The target was an MmcQ-like protein: MNKHTVTEYLLKKPYTSVSQPFGEGVDVFKVKDKMFATFSLGSGKEKGTNGKMAGHYCINLKCEPNEALALRDIFDAVIPGYHMNKKLWNTVILDGSMPQGEIERMIDNSYLLVVSKMTKKDREIISIQL

The starting antibody Fv, numbered sequentially along each chain, was: VH: QVQLQESGPGLVKPSETLSLTCTVSGFSVTDRPVHWVRQAPGKGLEWLGVINYNGLTLYNTPFTSRLTISVDTSKNQFSLKLSSVTAADTAVYYCARADDQLLDHWGQGTLVTVSS VL: EIVLTQSPDFQSVTPKEKVTITCRASQSVANKLHWYQQKPDQSPKLLIKHASTLVSGIPSRFSGSGSGTDFTLTINSLEAEDAATYYCQQTQSDLMTFGQGTKLEIK

Backbone model:
């Protein structure tokens, strides 16, 4: 997956938008004003990541804590969320090692997890469109 | 082959209730939500509302007091009722299947004329 | 409510010319802007989804562009069968809306 295909996959989900509230270089994706993904190019200056993000596009995604730990054990490209709550977020490094279907599944799960914590009204509106 | 077919009376008297049925085939009513859209003669498209298989609905603001959309999963049918009609409700009424709010399959439409 | 304003309302066009139709949203709709074609006495037909993605089976002379508030539908070499009314649709807000339509006729 490349930048264009990831951005397209994120934005096709109902009620999503993208903005750069942290300035250029980091795209923040929201569903009804709640962040479910960020997308950026690793500069190589990311502390605590053993240089794994350098030169790669990376996605931050929300994840249930136990699944987040399991995914980090299974995939070298999945690390604790960079600049995010490390219990609740993973960073997925797009280095070519991850199957596209697994990346898409993790995107879907982040979106649905964020939706699950919304009001009953917002959950119902979104669920009509799924 | 996905198909939707609107049916109902073509003439309705003012102040009465307009009642339409959308019969679907080639997909289950549990697979996709269905939208209702109308078009007054010579005018543009107007979205009325949507229903999913659970019976959850969302109606366009002008219609919230008059519109009821329902689903009968045993008959593969959706229904629309619009109460207290006036001449302004004269239109071709469409049902359409949605994929992520994209109306990818439409019925042929049925003209409803509101006249005394 | 998000209002979609199309331009022009009507255009008389010559076959094989390039045609451009615009749609302006009253607030950002991201890429949730879609285009429909409605030929006389027919149901609308989805042409373009998510601003620029051509629906399978639609001729490649159709294209879409834009994001946010300003969107364009282009027909690169108009054919007689393209005489129709074109509608933009937004699906960013809870309540979807359509533009008022643009009617194309052949000169």

All structures and outcomes here were computed rather than measured, so every effect on binding is a prediction.

The first design combined heavy N52Q with light Q92I and ranked far lower than the starting Fv, which remained the baseline. Heavy N52, in CDR-H2, had rested against target I128, while light Q92, in CDR-L3, had only grazed target Y15, T16 and S17. The variant could not be placed reliably on the target, so neither the longer amide nor the branched hydrophobic side chain could be singled out as the cause.

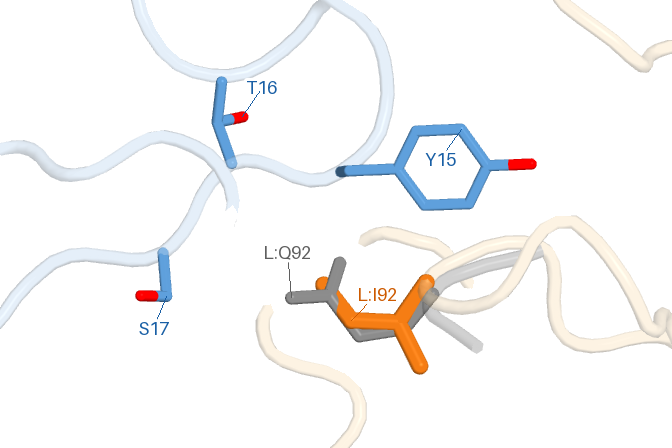
Light Q92I is overlaid on the earlier pose near target Y15, T16 and S17, with the old side chain gray, the new one orange and target residues blue. Each close-up shows one of several predicted models, with close polar atoms joined by dashes; the discussion ignores those that don't recur across predictions.

With heavy P33R, heavy L56A and light H50F, the Fv was much less likely to bind, by the model. Heavy L56 in CDR-H2 had lain against target I128. Heavy P33 in CDR-H1 had just reached the same residue, and light H50 in CDR-L2 had brushed target K12. Trimming a leucine and adding a bulky charge beside an isoleucine may have spoiled a hydrophobic fit, but no dependable pose emerged to check this. The changes were dropped.

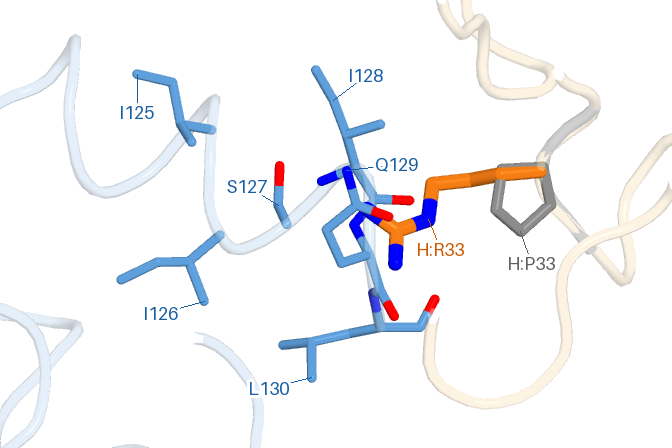
Heavy P33R is overlaid on the earlier pose beside target residues I125 through L130.

Light S93G, D94E and M96W, all in CDR-L3, made the modelled interaction stronger and became the new baseline. Light W96 reached target Q129, whereas methionine had made no steady contact. Light E94 kept the salt bridge to target K32 and the contact with I125, although its charge now lay near the similarly charged target D122. Light G93, like the serine, only skimmed target Y15. Nearby, light Q92 settled against that tyrosine, and heavy Q101 lost a hydrogen bond to it. The larger indole plausibly helped, but it was not tested alone.

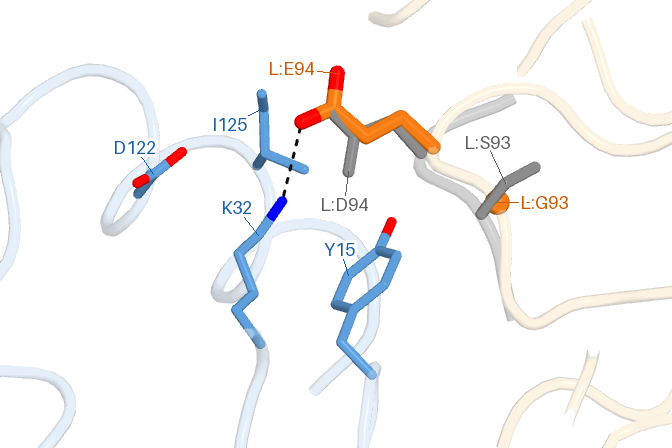
Light D94E and S93G are shown with target Y15, K32, D122 and I125.

Light E94P together with light W96S was predicted to be severely damaging and was not kept. Proline removed the charge that had paired with target K32, and serine removed the ring that had met target Q129. Proline may also have distorted CDR-L3, though the complex was too uncertain to separate these effects.

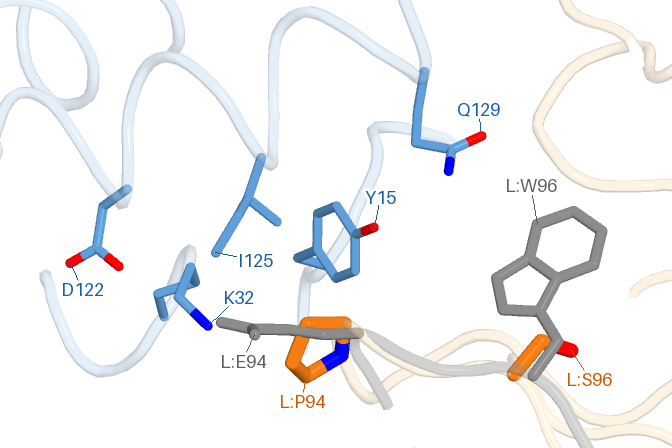
Light E94P and W96S appear with target Y15, K32, D122, I125 and Q129.

Pairing light Q92F with the reversion light G93S gave a poorer predicted binder, and the baseline stood. Light Q92 had lain against target Y15 and hydrogen-bonded to the backbone of target T16. Phenylalanine, whose side chain cannot make that bond, had only glancing contact with target Y15 and S17, and light N31 also came away from target L11. Light position 93 stayed marginal with either residue, which made the loss of glutamine the likelier cause.

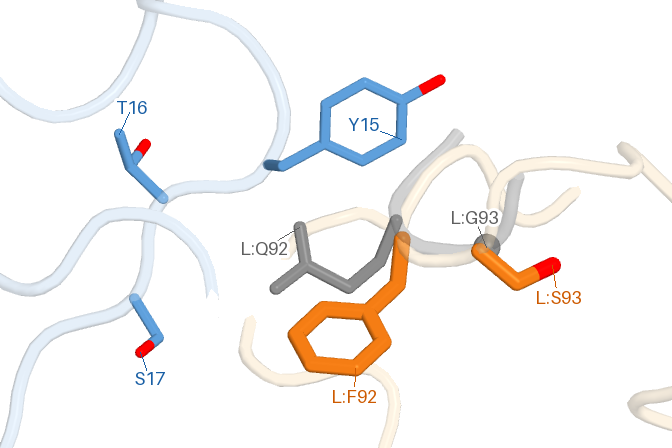
Light Q92F and G93S are shown beside target Y15, T16 and S17.

The design carrying light T53F and light Q92Y ranked far below the baseline and was set aside. In CDR-L2, light F53 spread across target H4, T7 and E8, where threonine had scarcely reached E8. The heavy chain also gained contacts with target K12, S127 and Q129. Light Y92, however, lost the bond to the target T16 backbone and most of the contact with Y15. The added contacts evidently did not amount to a better fit.

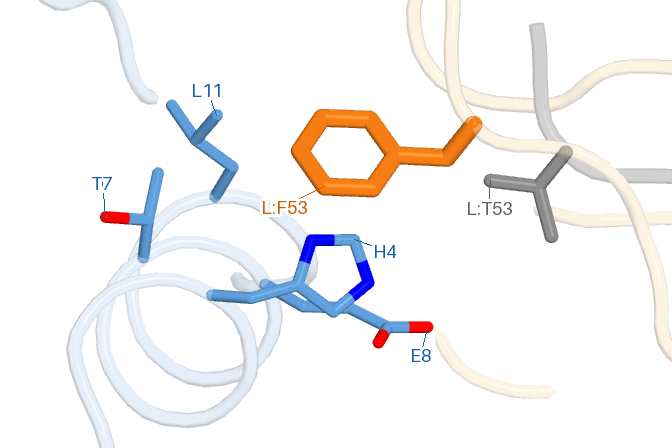
Light T53F is shown with target H4, T7, E8 and L11.

Light T53F on its own weakened the modelled interaction and was also discarded. The ring lay against target H4 and E8 with nothing lost elsewhere, so the contacts did not readily explain the result. A large nonpolar group may simply have suited that polar patch poorly. Because this decline was smaller than with both changes, light Q92Y appeared to have done additional harm.

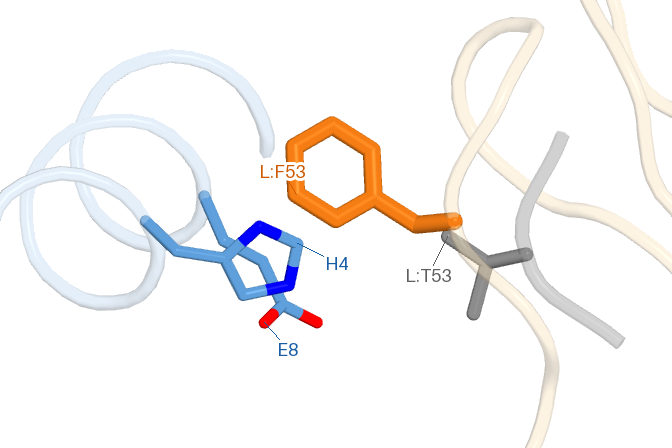
Light T53F appears next to target H4 and E8.

Light G93K with light W96L left the Fv less likely to bind, by the model, and neither was retained. Lysine found no partner beyond a faint touch on target Y15. Leucine, like the original methionine, made no steady contact, suggesting that target Q129 called for the reach of tryptophan. Contacts also shifted nearby: heavy Q101 and light E94 closed on target Y15, light Q92 left it, and heavy Q101 lost target P14.

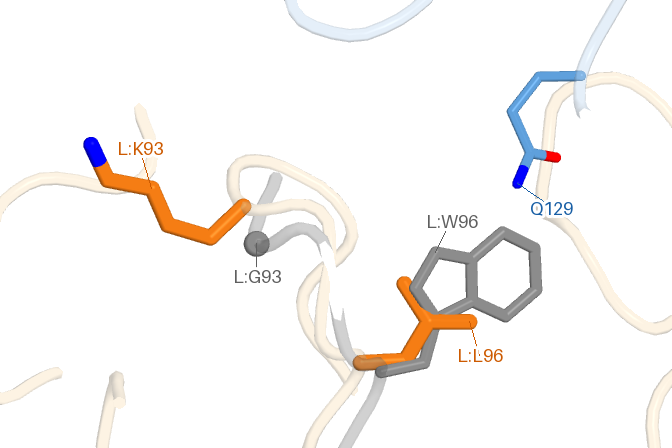
Light G93K and W96L are shown with target Q129.

The combination of light K32Q and light E94W was predicted to be advantageous, and both changes entered the baseline. Light W94 gave up the salt bridge but lay broadly across target Y15, K32, D122, I125 and I126, with its backbone hydrogen-bonded to Y15. It also removed the negative charge beside target D122. In CDR-L1, light K32 had bonded to target T16 and the backbone of L11 and K13, whereas glutamine bonded to the T16 backbone and sat against T16 and S17. Among other shifts, light N31 gained a bond to the target V18 backbone and heavy D100 met target K12. Broad aromatic contact seemed to suit light position 94, although the two changes were never separated.

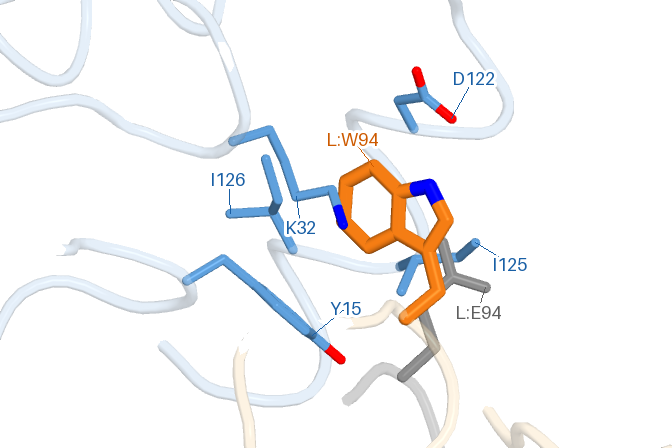
Light E94W is shown among target Y15, K32, D122, I125 and I126.

Heavy D100Y, in CDR-H3, produced a better predicted binder and was carried forward. Aspartate had touched only target K12, while tyrosine kept that contact and extended to target P14 and L130, nonpolar partners well suited to a ring. Neighboring heavy D99 formed a salt bridge with target K12, and heavy Q101 moved against target Y15 while leaving Q129. The gain probably reflected both the ring and this rearrangement, despite some loss of light-chain contact with target T16 and V18.

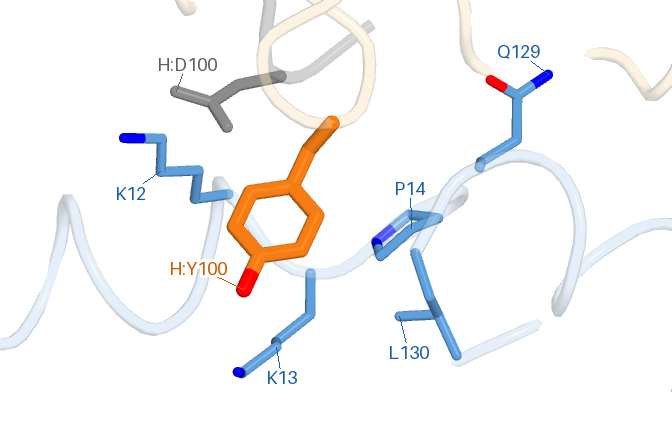
Heavy D100Y appears with target K12, K13, P14, Q129 and L130.

After heavy N52V, L56S and L58I, the modelled interaction became far weaker, so the baseline kept its CDR-H2. Heavy N52 and L56 had both leaned on target I128, and heavy L58 on target I125. No trustworthy pose was found for the variant. Losing hydrophobic cover over these isoleucines was a reasonable explanation, but no single change could be blamed.

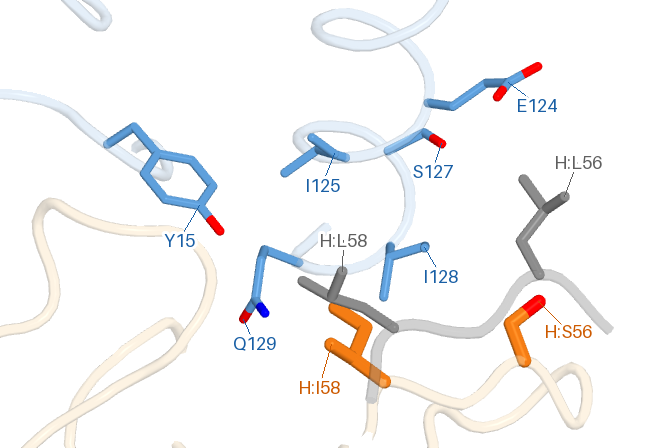
Heavy L58I and L56S are shown with target Y15, E124, I125, S127, I128 and Q129.

The single change light H50K ranked much lower and was rejected. In this baseline, the histidine hydrogen-bonded to target E8 and nestled against E8, L11 and K12. Lysine made only a bond to the target L11 backbone, and the salt bridge from heavy D99 to target K12 disappeared, along with some CDR-L1 contacts. A flexible positive side chain near target K12 was probably a poor substitute for the compact ring.

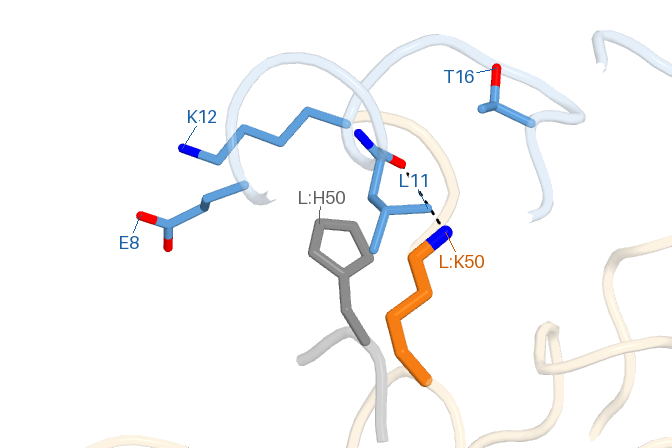
Light H50K is shown beside target E8, L11, K12 and T16.

Heavy D99F was predicted to be highly damaging, and the aspartate stayed. Phenylalanine forfeited the salt bridge to target K12 and found no steady contact of its own. Heavy Y100 also lost target P14, and light H50 and Q32 lost bonds to target E8 and the L11 backbone, respectively. A new salt bridge from light K49 to target E8 did not compensate, suggesting that heavy D99 helped hold its surroundings in position.

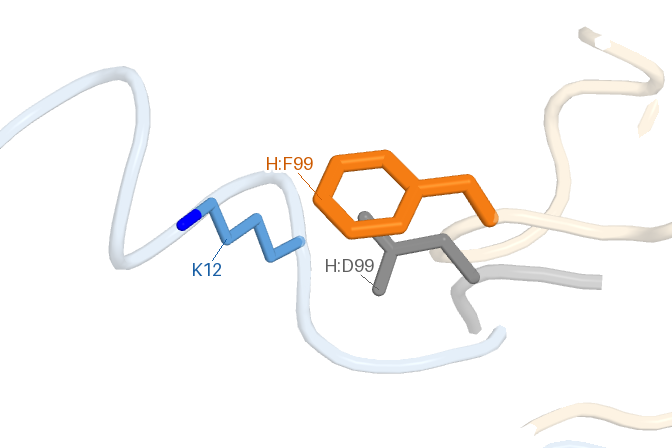
Heavy D99F appears with target K12.

Heavy Q101R yielded a far poorer predicted binder and was not adopted. Glutamine had fitted against target P14 and Y15 and hydrogen-bonded to the Y15 backbone. Arginine may have been too long for that space, or unwelcome near target K12 and K13, but the variant had no reliable placement to confirm either idea.

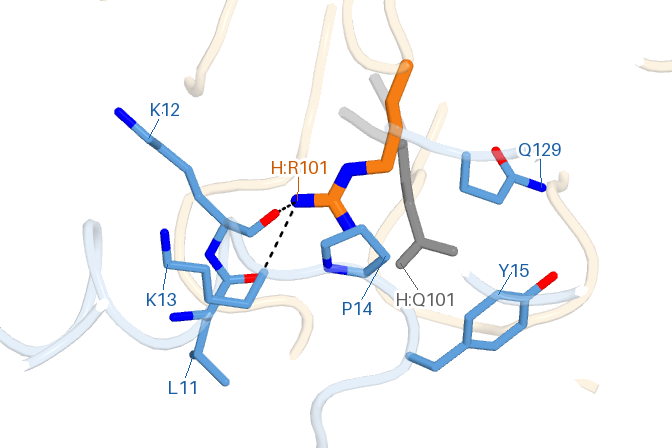
Heavy Q101R is shown with target L11, K12, K13, P14, Y15 and Q129.

The best design overall carried heavy D100Y and light K32Q, S93G, D94W and M96W. It ranked far higher than the start, with a confidently predicted interface, and its sequence was: VH: QVQLQESGPGLVKPSETLSLTCTVSGFSVTDRPVHWVRQAPGKGLEWLGVINYNGLTLYNTPFTSRLTISVDTSKNQFSLKLSSVTAADTAVYYCARADYQLLDHWGQGTLVTVSS VL: EIVLTQSPDFQSVTPKEKVTITCRASQSVANQLHWYQQKPDQSPKLLIKHASTLVSGIPSRFSGSGSGTDFTLTINSLEAEDAATYYCQQTQGWLWTFGQGTKLEIK

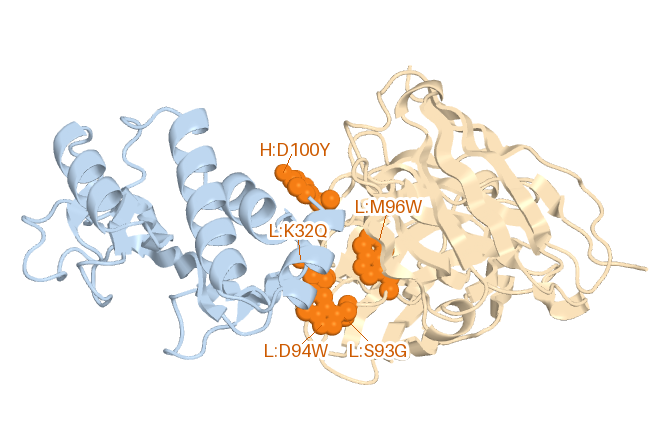
The whole final complex is shown with the target pale blue, the binder pale orange and side chains that differ from the start as orange spheres.

The predictions favored aromatic side chains where they could lie against the target: heavy Y100 on target K12, P14 and L130, light W94 across the patch around target Y15 and I125, and light W96 at target Q129. Of these, only the tyrosine's benefit was isolated. They also favored specific polar partners, namely an acid at heavy 99 for target K12, glutamine at heavy 101 for the target Y15 backbone, and histidine at light 50 for target E8. Combined changes gave less direct support for glutamines at light 32 and 92, bonding to the target backbone, and for keeping heavy N52, L56 and L58 against target I125 and I128. The predictions argued against positive replacements at light 50 or heavy 101, aromatic rings at heavy 99, light 53 or probably light 92, and combinations that shrank heavy L56 or light W96.